The target was a Tat pathway signal sequence domain protein from Acetobacteraceae, possibly only one domain of it.

Target sequence: MFRPSSPCLPPSAPRTGQWRCALQGLRAVMVAMAVCPWPIMGAHARPDRGATVILAQHPGTELDRQAHLLQAQDLGDAHARGEHPVVLTASGPLSDHPGDMALFVQLQSPSLCGSAGCSTSVFLRRGTRWTQVLDSLSGPVRIMPQAHGGMHDLVVDDGDRWIWNGTTYADTQATSAPSATAQ

Starting binder sequence: GEEDKERMKELLKEFLDLLIIMAERMARGEDSGLDEDFEEVFEKMYEIFAKAPEKVFLGKYHQLRRLFRKKDVVRMFDTLYQLYVLYIEQ

A model of the two together, with the target as the first chain:
């Protein structure tokens, strides 16, 4: 039976060392158990799963400049922590409205990445104004063919579906929502 | 504030305690059975993280919620540790 050292987690106000001991011990045990069943990564792209957003560095482009401006607070906060995030961008057909533009931004740095992926945000430009429509989610993003309110559904990670609510994307993982074009 | 930091320390400890129980039950092939307990801690964490000026806290909070729904215990430990380091130690 694998269990952590009992005295690492007293019931009251733990010190930082006790946290590290408990977390490190439990991580080692759980990682060994979780890794046995491979490959969880069985790839199974089907035509109806939507299009993966492919993020890459595009230094010197207008979209890269906009991404740095739109993420200025997160970049500044990371720099204050001594981190220097890499900025990845992509554009994609998120809106059915002609003239709209979507910008996907991923920030890669130690505090913004983890075992679940790196922080990704989505911005929508209407006219001359950018609005953040999806905030700081970890995991790959796919643009789905289904749309609601003229905005295509997004799937984050392994099935976390986000649906446009008229103003922003709302998490609907607890519900199976029909296509917006069928509404 | 300093009061929010102390409250978050207690909430992260409560979450860790629940996560350890969940991990042990799942290792034995048992149902976790802790959804309401986790939800109470999540709601209190949200109240604090939603006020923080850095967006990283809510981002990792939402990731932690999704990992909980998937019962991905290993990634939950990792995310919880990152939250502790970022909010409490920095």
């Amino acid at each position: 039976m694998f269990r952590p050292s009992s005295p690492c987690l007293p019931p009251s106000a733990p010190r930082t060392g006790q946290w590290r001991c408990a977390l490190q011990g439990l991580r080692a045990v759980m990682v060994a158990m979780a890794v046995c069943p491979w490959p969880i990564m069985g790839a199974h792209a089907r035509p109806d799963r939507g299009a993966t957003v492919i993020l890459a560095q595009h230094p010197g482009t207008e979209l890269d400049r906009q991404a740095h401006l739109l993420q200025a607070q997160d970049l500044g906060d990371a720099h204050a922590r001594g981190e220097h995030p890499v900025v990845l961008t992509a554009s994609g057909p998120l809106s059915d409205h002609p003239g709209d533009m979507a910008l996907f931004v991923q920030l890669q740095s130690p505090s913004l990445c983890g075992s679940a992926g790196c922080s990704t945000s989505v911005f929508l430009r209407r006219g001359t104004r950018w609005t953040q429509v999806l905030d700081s989610l970890s995991g790959p993003v796919r643009i789905m063919p289904q749309a609601h309110g003229g905005m295509h559904d997004l799937v984050v990670d392994d099935g976390d579906r986000w649906i446009w609510n008229g103003t922003t994307y709302a998490d609907t993982q607890a519900t199976s929502a029909p296509s917006a074009t069928a509404q | 504030g300093e009061e929010d930091k102390e409250r978050m320390k207690e909430l992260l400890k409560e979450f860790l305690d629940l996560l350890i129980i969940m991990a042990e039950r799942m290792a034995r092939g048992e149902d976790s059975g802790l959804d309401e307990d986790f939800e109470e801690v999540f709601e209190k964490m949200y109240e604090i993280f939603a006020k923080a000026p850095e967006k990283v806290f809510l981002g990792k909070y939402h990731q932690l919620r999704r990992l909980f729904r998937k019962k991905d215990v290993v990634r939950m430990f990792d995310t919880l540790y990152q939250l502790y380091v970022l909010y409490i130690e920095q």

All structures and binding outcomes reported here came from computed predictions, and none was measured.

The first step was R66K, and the prediction was that binding went down. In the starting design, which served as the first parent, R66 on the binder's third helix packed against target D160 and formed a salt bridge with it. The lysine variant could not be placed on the target with confidence. Because lysine keeps the positive charge, the loss may have reflected the longer reach or broader hydrogen-bonding head of arginine. The edit was not kept.

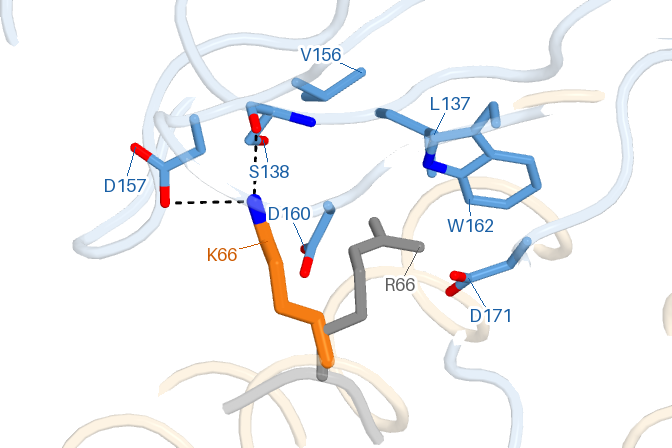
R66K is shown near target D157, D160 and W162, with the old side chain gray, the new one orange and target residues blue. Each close-up shows one of several predicted models, with close polar atoms joined by dashes; some don't hold up in repeat predictions, and the text doesn't count them.

Y84K pushed predicted binding downward. Y84, on the binder's fourth helix, had rested against target W19, and with lysine there the model found no reliable arrangement of the complex. A flexible, charged chain was probably a poor substitute for an aromatic ring beside tryptophan. The parent retained its tyrosine.

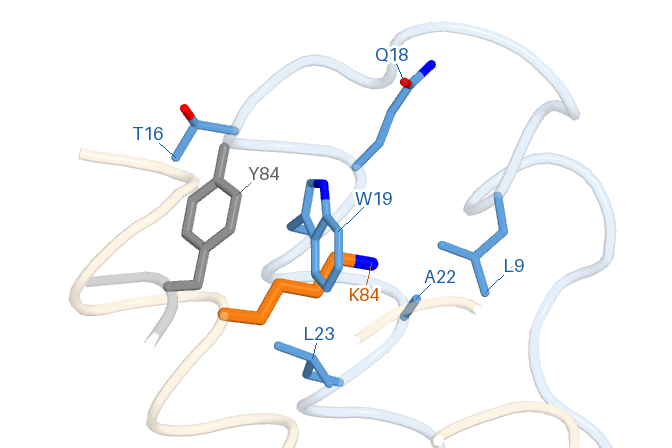
Y84K is shown on the earlier design's pose, near target Q18, W19 and L23.

Our calculations indicated that L12I was roughly neutral toward complex formation. L12, on the binder's first helix, had no consistent contact with the target, whereas isoleucine packed against target W19 in a shifted pose. The added hydrophobic contact brought no evident benefit, and the edit was set aside.

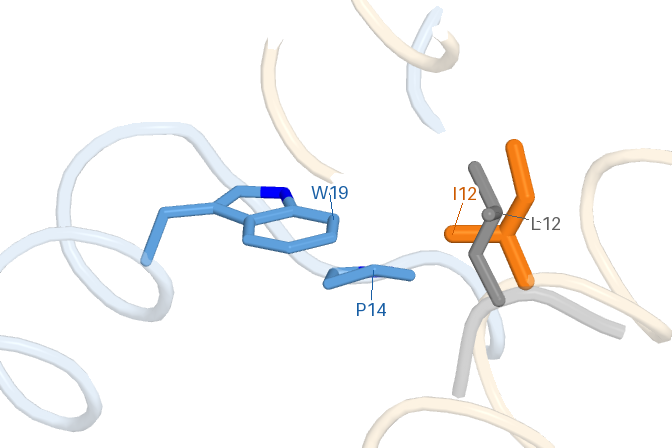
L12I is shown with target P14 and W19.

For V56I, the computed call was that binding went up. V56, on the binder's third helix, had packed against target L112, and isoleucine reached both L112 and S111. Binder K55 also gained a salt bridge with target D74. Isoleucine retains the branched, nonpolar character of valine while adding a carbon, so it plausibly fitted this helical patch more closely, although the neighboring salt bridge may have contributed. The V56I design became the parent.

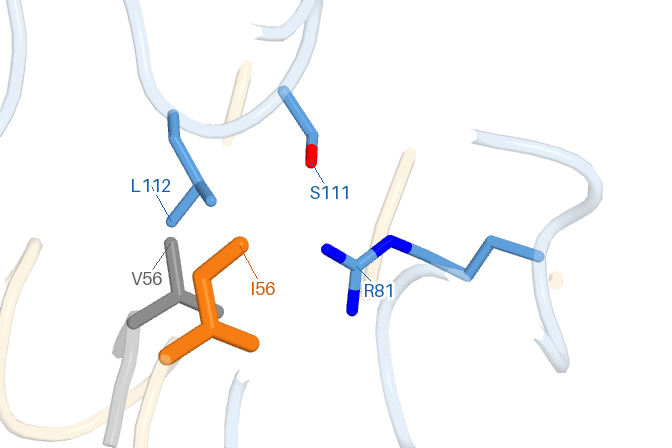
V56I is shown with target R81, S111 and L112.

R75Q drove modelled binding sharply downward. In the parent, R75 on the fourth helix packed against target S115 and A116, hydrogen-bonded to the S115 backbone and formed a salt bridge with target D157. The glutamine variant yielded no trustworthy pose. Glutamine can donate hydrogen bonds, but it is shorter and uncharged, which suggested that this site needed a long, positive side chain to engage both the loop and the aspartate. R75 stayed.

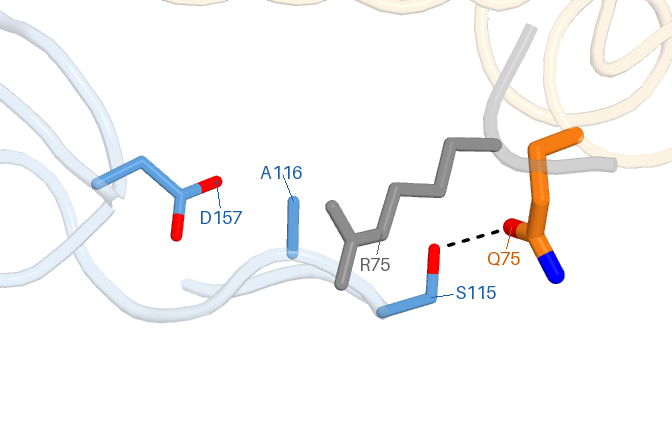
R75Q is shown with target S115, A116 and D157.

The calculations indicated that A27L strongly disfavored complex formation. A27, on the binder's first helix, only grazed target M33, and the leucine variant had no dependable placement on the target. So faint a contact did not explain so large a loss. The bulkier side chain may have crowded the target or disturbed the packing of the binder's own helices. The edit was dropped.

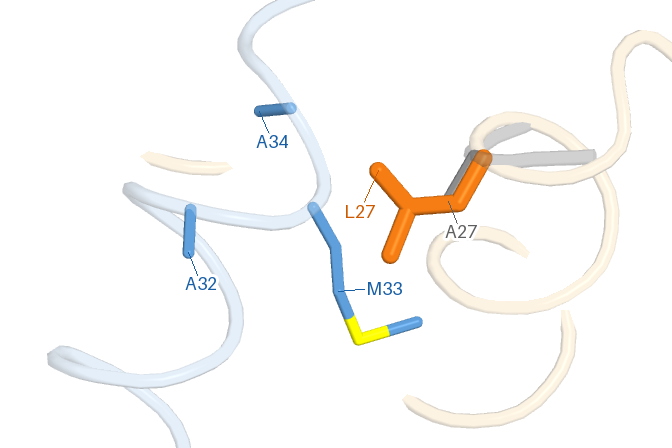
A27L is shown on the earlier design's pose, beside target A32, M33 and A34.

With R69W, the prediction was that binding fell steeply. R69, on the third helix, had formed a salt bridge with target D171, and the tryptophan variant could not be positioned with confidence. A large, neutral ring cannot replace an ion pair and may also have been hard to accommodate on this polar surface. The parent was unchanged.

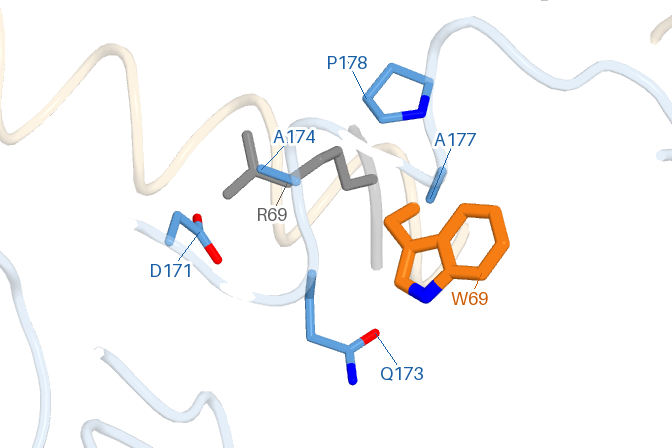
R69W is shown with nearby target residues including D171, Q173 and A174.

G59R pushed predicted binding strongly upward. G59, on the binder's third helix, had only brushed target S136. Arginine packed against that serine and formed salt bridges with target D74 and D135, placing a positive charge between acidic residues that glycine had no means of reaching. Replacing glycine may also have steadied the helix.

The pose shifted, and some contacts were lost: the hydrogen bond from the binder's P53 backbone to target Q73, the salt bridge from binder K55 to target D74, and the hydrogen bond from binder Q63 to target S138. The new interactions apparently outweighed these losses. The design carrying V56I/G59R became the parent.

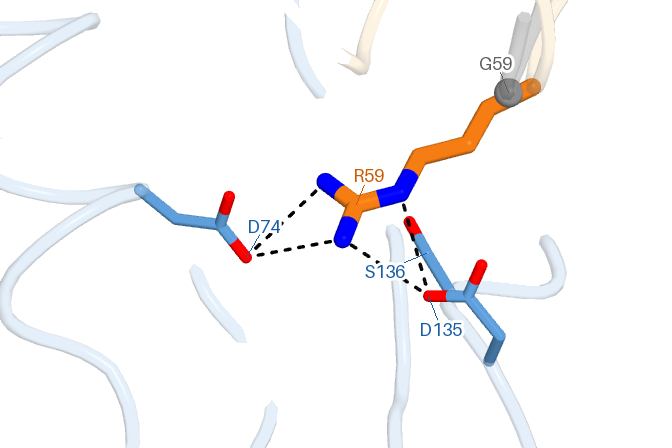
G59R is shown with target D74, D135 and S136.

Our calculations indicated that K60S heavily disfavored association with the target. K60, next to the new arginine on the third helix, had hydrogen-bonded to the backbone of target S111. With serine, no credible pose emerged. Serine was probably too short to span the gap to that backbone, and it also removed a positive charge near an acidic region of the target. The edit was discarded.

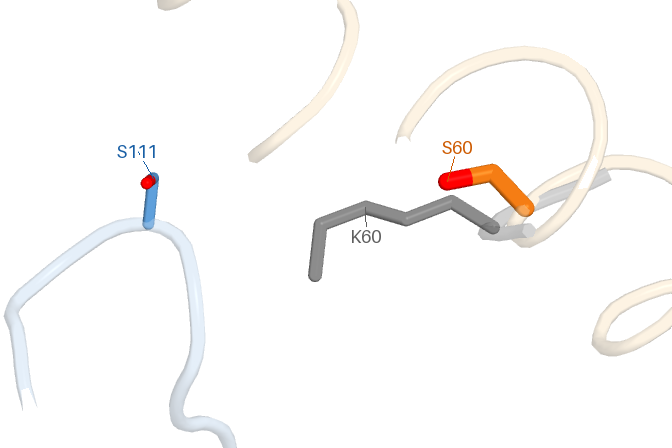
K60S is shown on the earlier design's pose, with target S111.

For K44Q, the computed call was that binding stayed about flat. Position 44, on the binder's second helix, made no sustained contact with the target as either lysine or glutamine. Removing a positive charge here thus mattered little, suggesting that the value of the binder's basic residues depended on their having a partner. The edit was not carried forward.

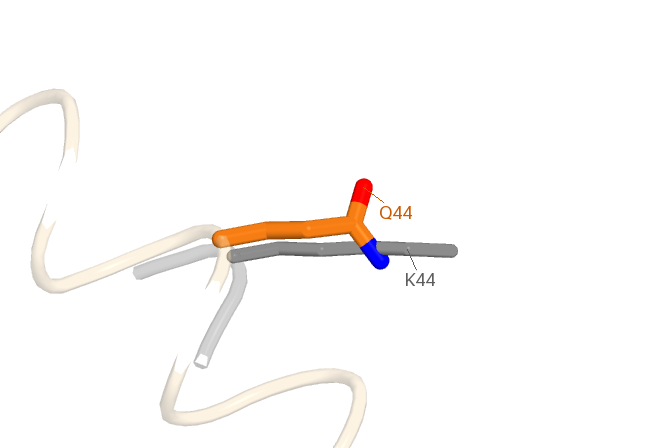
K44Q is shown with no target residue close enough to be drawn.

A50S moved predicted binding essentially nowhere. Neither alanine nor serine at this second-helix position touched the target consistently, so the added hydroxyl had no steady partner across the interface. The pose shifted without an evident gain or penalty, and the parent kept A50.

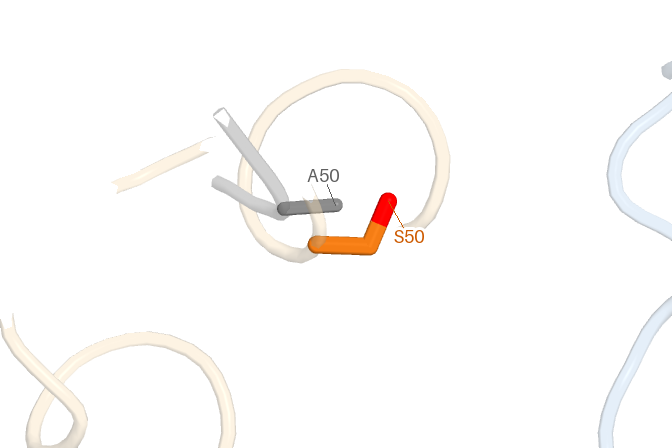
A50S is shown with no target residue near enough to appear.

The calculations indicated that G1S was about neutral toward complex formation. This residue lay in the loop at the binder's amino terminus and had no lasting target contact before or after the edit. A small change at a chain end away from the interface would be expected to matter little. G1 was retained.

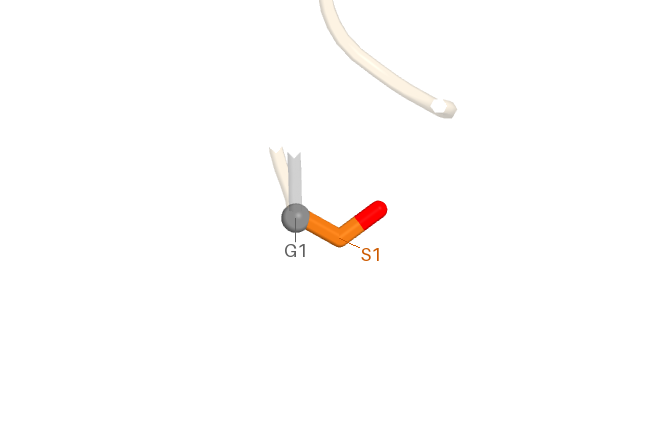
G1S is shown with the old binder laid onto the new pose and no target residue within drawing range.

For the reversion I56V, the prediction was that binding went down. In the parent, binder I56 packed against target S111, while valine made only glancing contact with target R81, S111 and L112. Isoleucine was therefore preferred both with and without R59, supporting the inference that its extra carbon gave a closer fit to this patch. I56 remained in place.

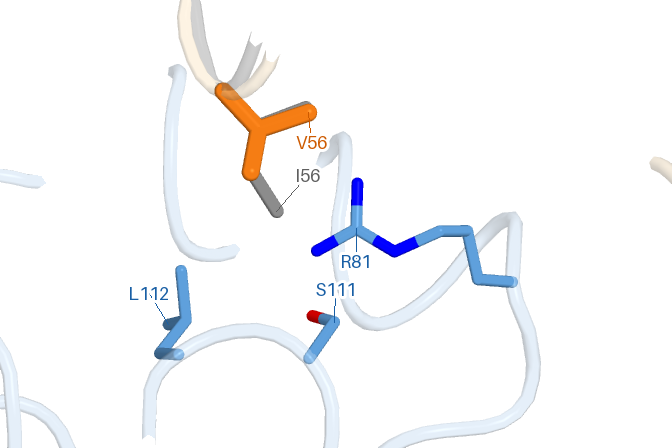
I56V is shown with target R81, S111 and L112, with the old binder laid onto the new pose.

E54D left modelled binding basically where it was. E54, in the loop preceding the binder's third helix, formed a salt bridge with target R81 while packing against the like-charged target D77. Aspartate reproduced both the attractive pairing and the potentially repulsive one. The site appeared to tolerate either length of acidic side chain, and the parent kept glutamate.

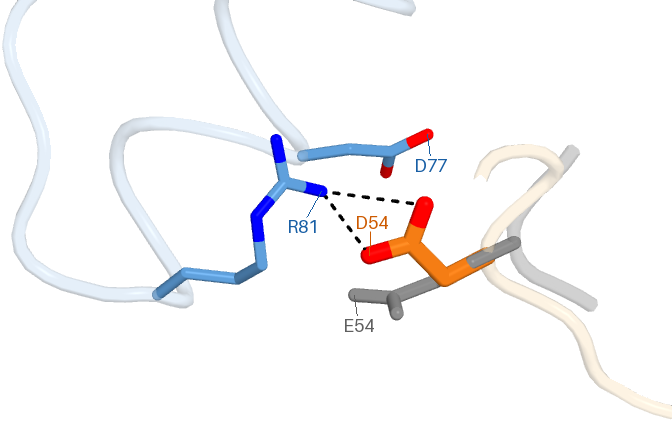
E54D is shown with target D77 and R81.

Our calculations indicated that R59P strongly disfavored complex formation. Binder R59 had paired with target D74 and D135 and packed against S136, whereas the proline variant gave no reliable model of the complex. Proline offers neither the charge nor the reach for those salt bridges, and it lacks the backbone hydrogen-bond donor that a helix normally uses. Lost contacts and a distorted third helix could both have contributed. The edit was rejected.

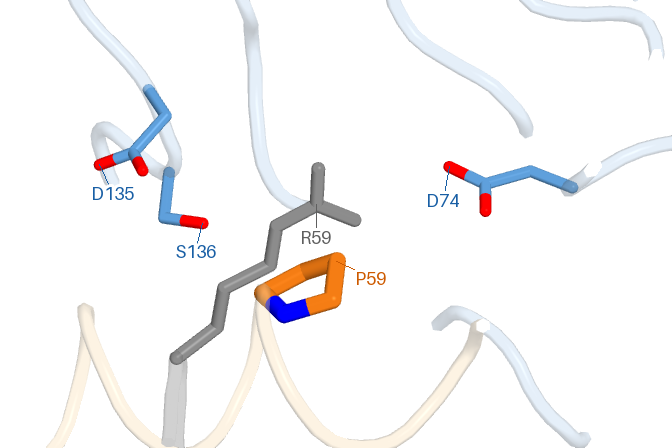
R59P is shown with target D74, D135 and S136.

With K60N, the computed call was that binding went down. The hydrogen bond from binder K60 to the target S111 backbone disappeared, asparagine made no stable target contact, and the pose shifted. Like serine, asparagine is polar but shorter than lysine and uncharged, so both results pointed to a need for reach, positive charge or both. The contacts did not establish why asparagine was the milder loss. K60 was kept.

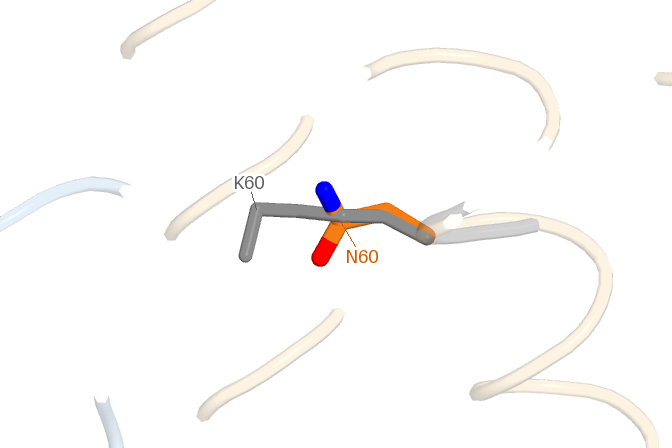
K60N is shown with the old binder laid onto the new pose and no target residue close enough to be drawn.

The best design overall was V56I/G59R. It had a confidently modelled interface and was predicted to bind far better than the starting design.

Final binder sequence: GEEDKERMKELLKEFLDLLIIMAERMARGEDSGLDEDFEEVFEKMYEIFAKAPEKIFLRKYHQLRRLFRKKDVVRMFDTLYQLYVLYIEQ

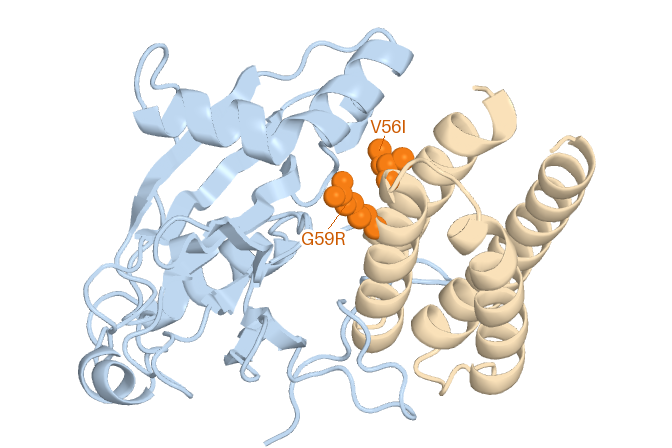
The final complex is shown with the target pale blue, the binder pale orange and the side chains that differ from the start as orange spheres.

Taken together, the predictions favored a binder whose third and fourth helices presented long, positively charged side chains to the target's aspartates. Binder R59 paired with target D74 and D135, R69 with D171, and R75 with D157 while also resting on S115 and A116. Binder K70 formed salt bridges with target D157, D158 and D160, although it was never varied.

At the target's S111 patch, the predictions preferred isoleucine over valine at binder position 56, and lysine at position 60 to reach the target backbone. Binder L86 also packed on target S111, and binder D78 and Q82 hydrogen-bonded to target S115 and the C113 backbone, respectively, but these positions were likewise untested. Either acidic residue served at binder position 54, opposite target R81.

The predictions argued against neutral replacements for binder K60, R69 and R75, against proline at position 59 and against leucine in place of the small A27. Lysine was also disfavored in place of binder R66 or Y84 in the starting design, although neither residue was among the final design's principal contacts. The conservative edits at binder positions 1, 12, 44 and 50 offered no predicted advantage. The computed gains came from larger side chains on the third helix that matched the nearby target surface, nonpolar at position 56 and positively charged at position 59.